# Designing a nanobody against para-aminobenzoate synthase

The target is para-aminobenzoate synthase from Cytophagales, possibly a single domain of it.

Target sequence: MLLLLDNFDSFTYNLVDYFGRLGVEVKVVRNDVPLQELQKLPVEAVVLSPGPGAPRGAGSLMEVIFHYHERVPMLGICLGHQALGEFFGAKLEKGLRPMHGKISEIICQADPIFEGLPATMPVVRYHSLVLRHVPESMIPLAHTQEGELMAFRHRELPLYALQFHPEAALTTYGLHMLQNWLRIANFTG

Starting nanobody, numbered sequentially along the chain: QVQLQESGGGLVQAGGSLRLSCAVSGSTLSFNVGDWYRQAPGKQRELVASLYSGGLTYYADSVKGRFTITRDNAKNTVYLQMNSLKPEDTAVYYCHALRRVPGGFGRREDYWGQGTQVTVSS

Predicted complex (target, then binder):
Amino acid sequence: MLLLLDNFDSFTYNLVDYFGRLGVEVKVVRNDVPLQELQKLPVEAVVLSPGPGAPRGAGSLMEVIFHYHERVPMLGICLGHQALGEFFGAKLEKGLRPMHGKISEIICQADPIFEGLPATMPVVRYHSLVLRHVPESMIPLAHTQEGELMAFRHRELPLYALQFHPEAALTTYGLHMLQNWLRIANFTG
Amino acid sequence: QVQLQESGGGLVQAGGSLRLSCAVSGSTLSFNVGDWYRQAPGKQRELVASLYSGGLTYYADSVKGRFTITRDNAKNTVYLQMNSLKPEDTAVYYCHALRRVPGGFGRREDYWGQGTQVTVSS
Repeated sequence: MLLLLDNFDSFTYNLVDYFGRLGVEVKVVRNDVPLQELQKLPVEAVVLSPGPGAPRGAGSLMEVIFHYHERVPMLGICLGHQALGEFFGAKLEKGLRPMHGKISEIICQADPIFEGLPATMPVVRYHSLVLRHVPESMIPLAHTQEGELMAFRHRELPLYALQFHPEAALTTYGLHMLQNWLRIANFTG
Repeated sequence: QVQLQESGGGLVQAGGSLRLSCAVSGSTLSFNVGDWYRQAPGKQRELVASLYSGGLTYYADSVKGRFTITRDNAKNTVYLQMNSLKPEDTAVYYCHALRRVPGGFGRREDYWGQGTQVTVSS
């Protein structure tokens, strides 16, 4: 089962649609469900949705990360990127400017999540906060030209995170990134 | 073959203590997570306590403050110290270990013990 933790995101069903196009059915659970109810489900991977506000105010989000971070592959998107980064000790700070559906170019490191994709690509951003002071346990994967972190993975754990929105239509290679992540997670649905 | 063997279960009066042991044999494996689960008759199996490779611990609300999970690396054994036991703690207790496969990013191995009965009388 692929669990999608919904942080009350307006675009959650774009992610559901994208995974559906990749042949993967997702179980959507809102972040107001107690962790004990999630522990009853046969979870094999977790996706952390975008959402409003900061990670520590997003219901069960940080508890879900605590429970699953050594158990299953995880993908954090926008708010989920921030939450995973904070969990491992990065600091969440104001970015250079707020982004409200803006397109940025990102510069990507070589990594399986970007396999078959160009080294620079356009992405859609909806955030005012970014991660800084990245610890050694996090490997940066992409930045804007201004140096803001846009993606990372964990050095040892099966955890990936994207600050941008792969589910947005103008994130041209977003579906491909999700396909690459499913292959990395060895998830066949 | 990796095997998990629980011991230390039995009958105890309410308010008493037990220490469960989970001995790991068959390999010198480093586990990402060690867990204790329990299952009462007619109920779903529930997670009781977890020990992560970095030393972080988790406890279910029903046992927090009463149970302690620990590990002895020299003996390759995970323990559950259960204090202030209540009749509702009566269950079969299962040891579980999770290891991610080296070089296999999303692959994992799960190992389960056969369980040990804990009965708490009033």

Every structure and outcome here comes from computational prediction, with nothing measured in the laboratory.

## CDR2 and the target's 66–71 stretch

What happens when the starting design takes Y52F+G106R? Predicted affinity is about the same, and the start remains the running best. In CDR2, Phe52 still rests against the target's His67, His69 and Glu70, but it lacks the tyrosine's hydrogen bonds to Arg71 and the backbones of Phe66 and His67. In CDR3, Arg106 adds a salt bridge to the target's Glu44 and a hydrogen bond to the Asn186 backbone, so gain and loss may cancel.

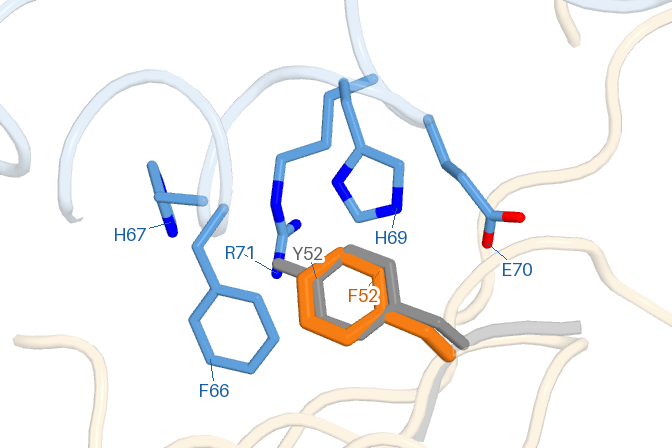
Y52F beside target Phe66, His67, Glu70 and Arg71, with the old side chain gray, the new one orange and target residues blue. Throughout, dashed lines are the polar contacts of just the one model drawn; the discussion ignores those that don't recur across predictions.

How does Y58F, also in CDR2, fare? It scores below the running best. Tyr58 leans on the target's helical Gln39 and hydrogen-bonds to it, whereas phenylalanine only grazes it. The missing hydroxyl is the likely cost, though the binder's Phe105 also loses touch with target Tyr160.

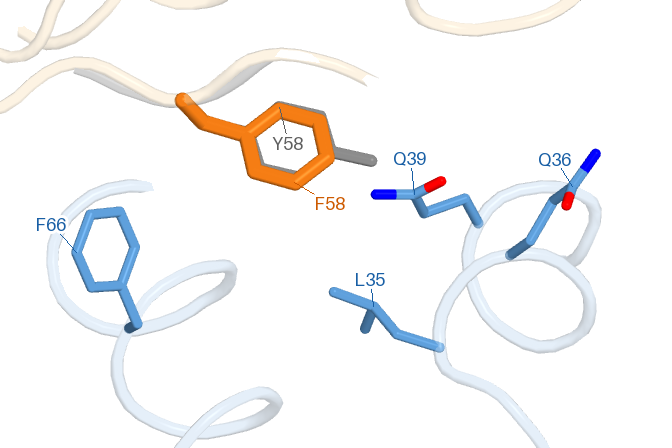
Y58F near target Gln39 and Phe66.

What about Y52D? Predicted affinity is far lower, and the complex can no longer be modelled reliably. Aspartate is too short to replace the ring's packing and probably cannot reach the same hydrogen-bond partners. It would also bring a negative charge close to the target's Glu70.

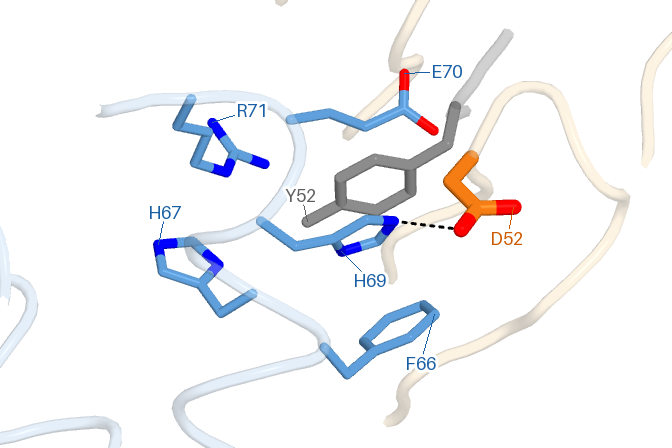
Y52D with target Phe66, His67, His69, Glu70 and Arg71.

Does S53K, next door, change anything? The variant scores level with the running best and is not kept. Ser53 hydrogen-bonds to the target's Glu70 through both backbone and side chain, while lysine hardly meets it despite the opposite charge. The binder's Asn32 picks up a hydrogen bond to Glu70, which may compensate.

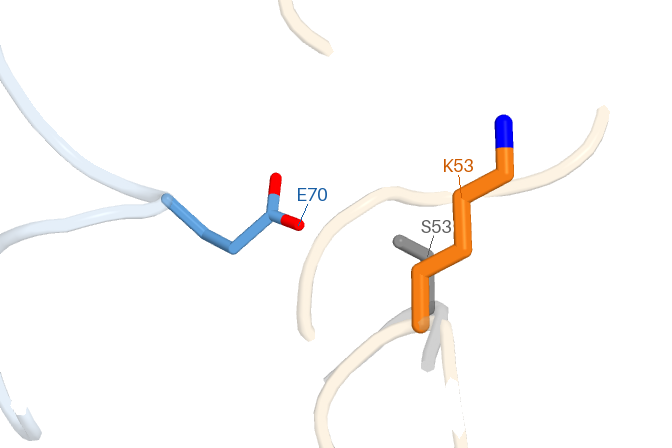
S53K beside target Glu70.

## Around the target's Glu70 and Arg71

What do the CDR3 edits L98I+G103P bring? The variant is expected to be a stronger binder and becomes the running best. Ile98 lies against the target's Arg71 just as leucine does, and position 103 makes no lasting contact in either form. The contacts do not explain the gain. Either edit might stiffen the loop, but neither is tested alone.

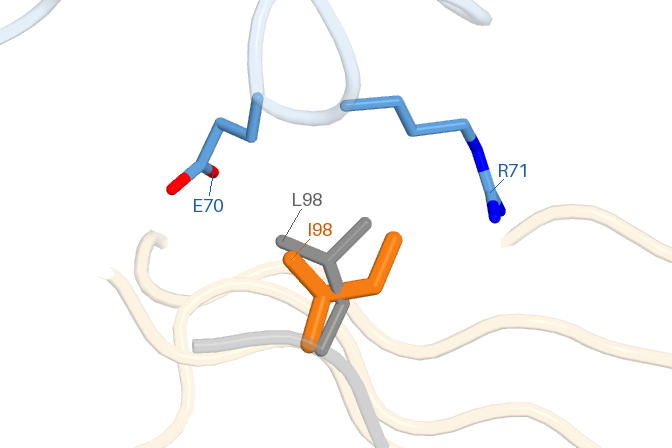
L98I next to target Glu70 and Arg71.

With those edits in place, what does G54S do in CDR2? Predicted affinity is higher again, and this edit is carried forward too. Gly54 only brushes the target's Glu70, while Ser54 hydrogen-bonds to it through its backbone. Serine may therefore help by settling the loop's shape. Farther away, the backbone of the binder's Phe105 gains a hydrogen bond to target Asn186.

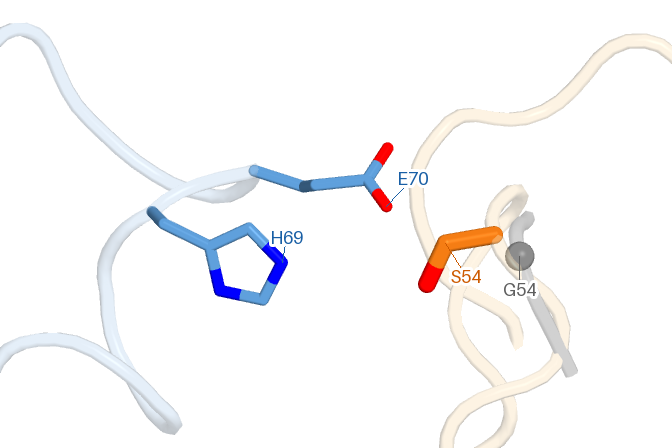
G54S near target His69 and Glu70.

How does S50D+Y52D+T57V+R100G compare? It scores far below the running best, with no dependable placement on the target. In the running best, Ser50 and Tyr52 hydrogen-bond to the target's Arg71, Arg100 bonds to that residue's backbone and rests on Pro73 and Pro158, and Thr57 contributes little contact. Y52D causes a similar collapse alone, so the other three edits cannot be judged here.

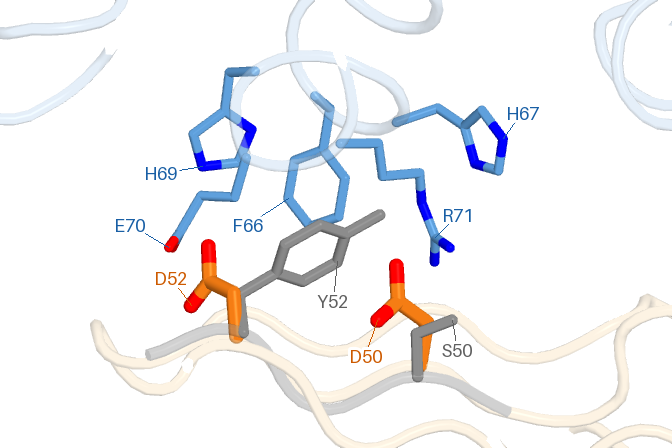
Y52D and S50D laid onto the earlier design's pose, with target Phe66, His67, Glu70 and Arg71.

## The CDR3 and CDR2 contact patches

What comes of F105R+R108K in CDR3? This variant is expected to be a weaker binder. Phe105 sits on a hydrophobic patch formed by the target's Leu157, Pro158, Tyr160 and Ile184, whereas Arg105 merely skims Pro158. Lys108 also fails to keep the arginine's hydrogen bond to the target's Arg71 backbone. Either loss could contribute.

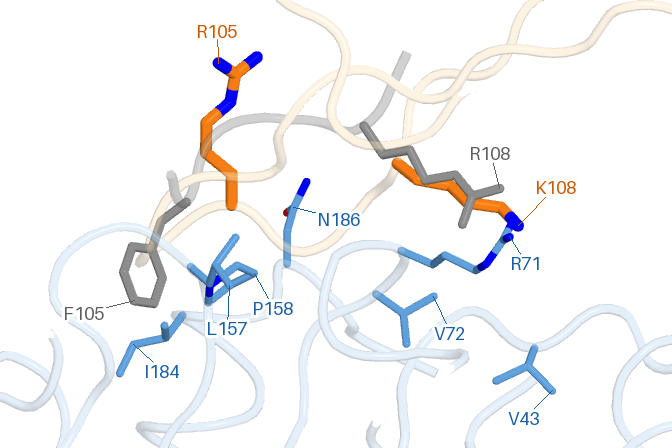
F105R and R108K with target Arg71, Leu157, Pro158 and Ile184.

What is the effect of I98Y? Predicted affinity is far lower. Tyr98 actually adds contacts, packing against the target's Glu70 as well as Arg71 and hydrogen-bonding to the Arg71 backbone. However, the binder's Ser53 loses its backbone bond to Glu70, and its Phe105 leaves target Leu157. The larger ring may be pushing its neighbours out of position.

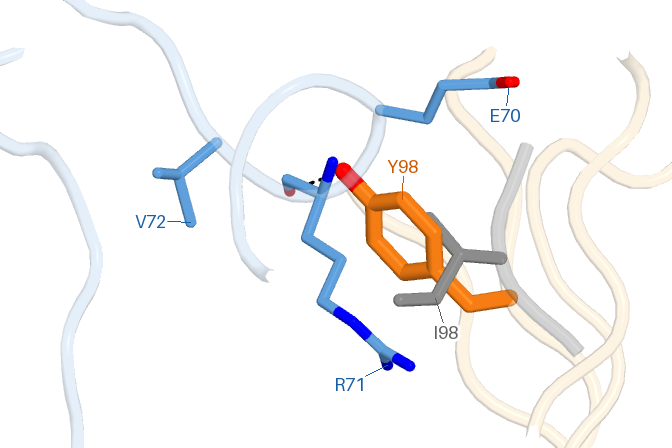
I98Y beside target Glu70, Arg71 and Val72.

And Y58F, now made on the current running best? It scores about even and is not adopted. Here Tyr58 is already only in glancing contact with the target's Gln39 and Phe66, so removing the hydroxyl breaks no steady bond, though some CDR3 packing slips. The value of this hydroxyl seems to depend on the rest of the design.

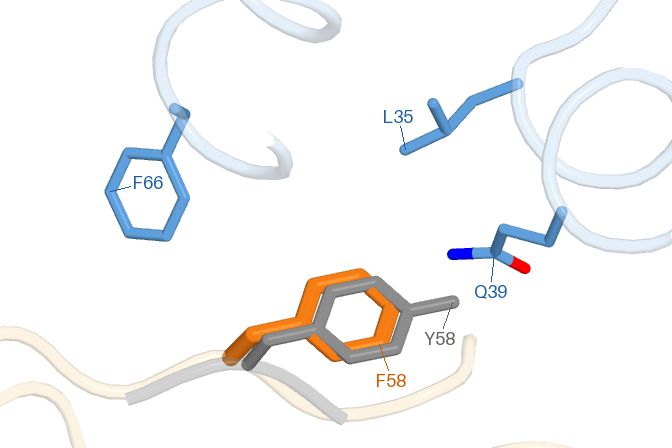
Y58F near target Leu35, Gln39 and Phe66.

Where does S54Y leave the design? It scores below the running best. Tyr54 lies against the target's Glu70 but gives up the backbone hydrogen bond. The binder's Phe105 also shifts, reaching target Arg153 and Glu156 while losing its bond to Asn186. The added packing apparently does not repay the two bonds that arrive with serine.

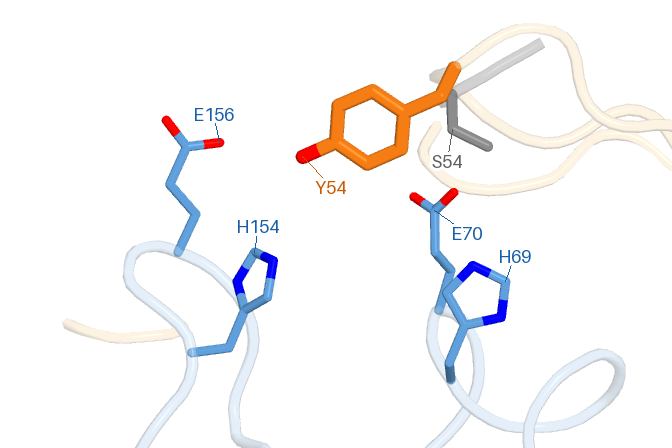
S54Y with target His69, Glu70, His154 and Glu156.

## Position 105 and the surrounding loops

How do S54K+F105I do together? The result is expected to be a weaker binder. Lys54 loses the backbone bond to the target's Glu70, and Ile105 keeps no stable contact with the Leu157–Pro158 patch. Hydrophobicity alone does not appear to hold position 105 in place, although the blame cannot be divided between the edits.

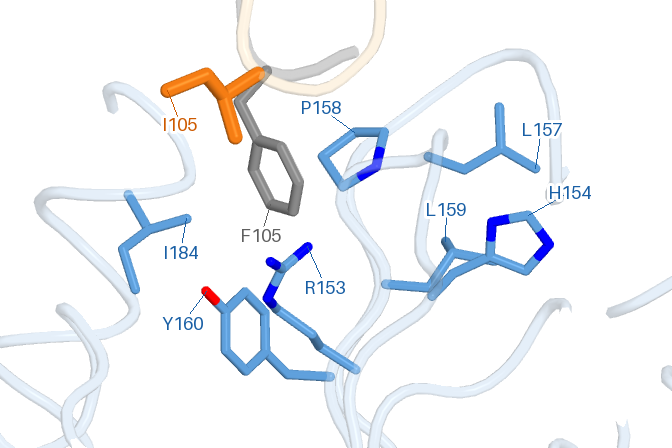
F105I near target Leu157, Pro158, Tyr160 and Ile184.

What follows from D35Y+S53R+F105M+G106R, spanning all three CDRs? Predicted affinity is far lower, and no trustworthy bound arrangement emerges. The edits replace Asp35, which forms a salt bridge with the target's Arg71, along with the Glu70 partner Ser53, the Phe105 ring and the lightly engaged Gly106. Losing the salt bridge is a plausible cause, since other edits at 53, 105 and 106 leave the complex intact, but it is not isolated.

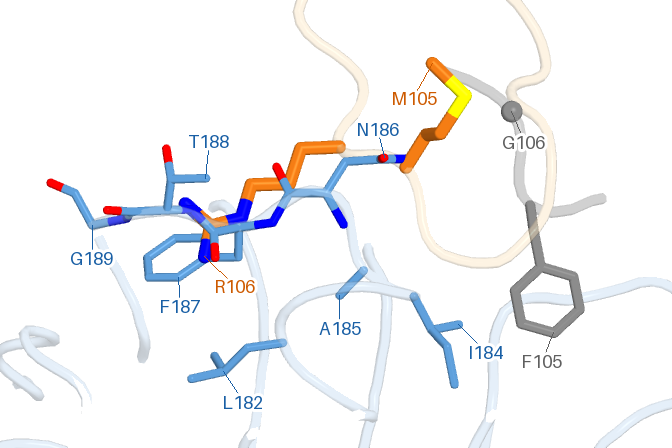
F105M and G106R laid onto the earlier design's pose, with target Ile184, Ala185, Asn186 and Phe187.

What about L29V+L56R+R100F+F105R? The variant scores below the running best. Position 29, in CDR1, stays away from the target. Arg56 keeps leucine's contact with target Phe66, adds Phe87 and hydrogen-bonds to His69. Phe100 trades the bond to the Arg71 backbone for packing on Arg71 and Val72, while retaining Pro73 and Pro158. Arg105 makes only faint contact, and the gains elsewhere, including a backbone bond from the binder's Gly104 to target Glu156, may not cover that loss.

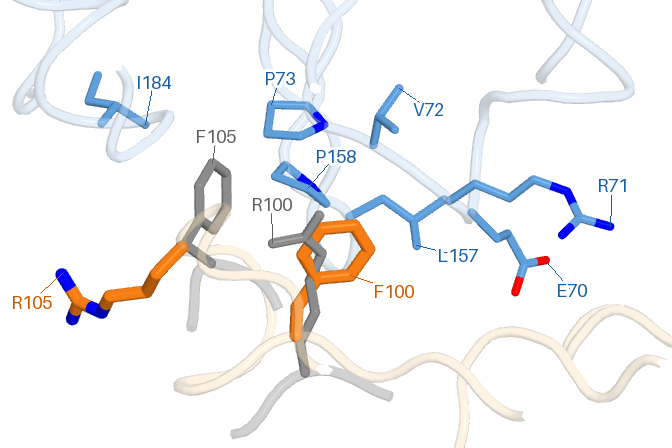
F105R and R100F with target Arg71, Val72, Pro73, Pro158 and Ile184.

How does G34M+R100F+P102R+F105R turn out? It is expected to be a stronger binder and becomes the running best. Phe100 now spreads across the target's Glu70, Arg71, Val72, Leu157 and Pro158, taking over part of Phe105's former patch, while Arg105 settles against Pro112 and Ile184. The binder's Gly104 and Gly106 pair backbone to backbone with target Glu156 and Ile184, and its Asn32 bonds to Glu70.

Met34 in CDR1 and Arg102 in CDR3 make no lasting target contact, but they may shape the loops. Since R100F+F105R also appears in the previous variant, which scores below the same running best, the gain belongs to this combination as a whole.

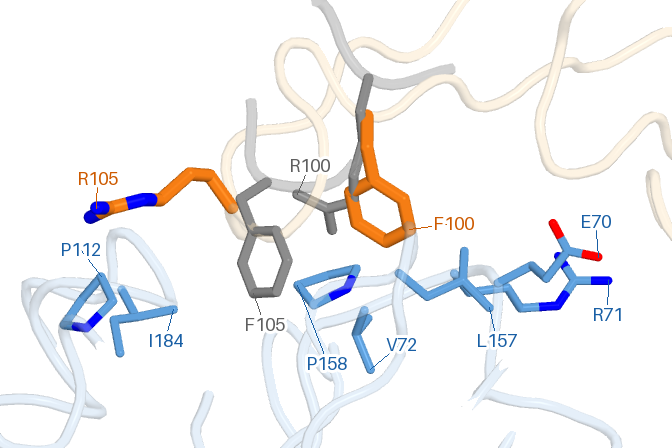
R100F and F105R with target Glu70, Arg71, Pro112, Leu157, Pro158 and Ile184.

## What the target wants from a binder

That last variant is the best overall. It carries G34M+G54S+L98I+R100F+P102R+G103P+F105R, has a confidently modelled interface and scores far above the start.

Final sequence: QVQLQESGGGLVQAGGSLRLSCAVSGSTLSFNVMDWYRQAPGKQRELVASLYSSGLTYYADSVKGRFTITRDNAKNTVYLQMNSLKPEDTAVYYCHAIRFVRPGRGRREDYWGQGTQVTVSS

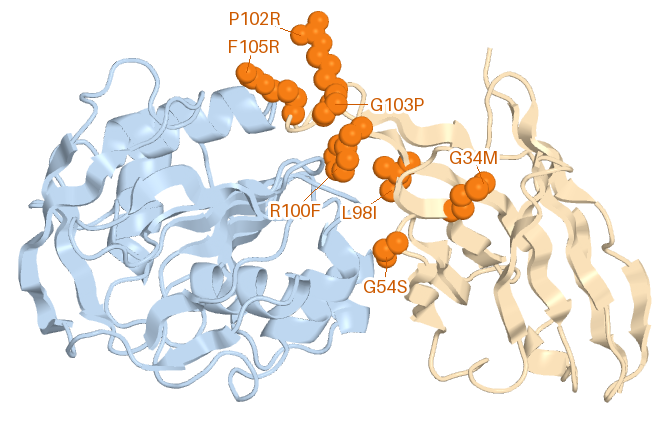
The final complex, with the target pale blue, the binder pale orange and side chains that differ from the start as orange spheres.

The predictions favor a binder that surrounds the target's Glu70 and Arg71. On the binder, Asp35 supplies the countercharge to Arg71, while Ser50, Tyr52 and Arg108 hydrogen-bond to it, and Val33 and Ile98 pack against it. Asn32 and Ser53 serve Glu70. Binder position 52 appears to need an aromatic ring, 98 a compact aliphatic side chain and 54 a small serine, although its bond to Glu70 is not evident in the final model. At the edge, Leu56 covers target Phe66, and Tyr58 helps when it can reach target Gln39.

The predictions also favor an aromatic ring on the target's Leu157 and Pro158, supplied from either binder position 105 or 100, with CDR3 backbone bonds nearby. They argue against aspartate at 52, tyrosine at 54 or 98, and removing the ring at 105 unless the loop covers that patch another way. Extra contacts at one position are a poor guide when they displace others across the interface.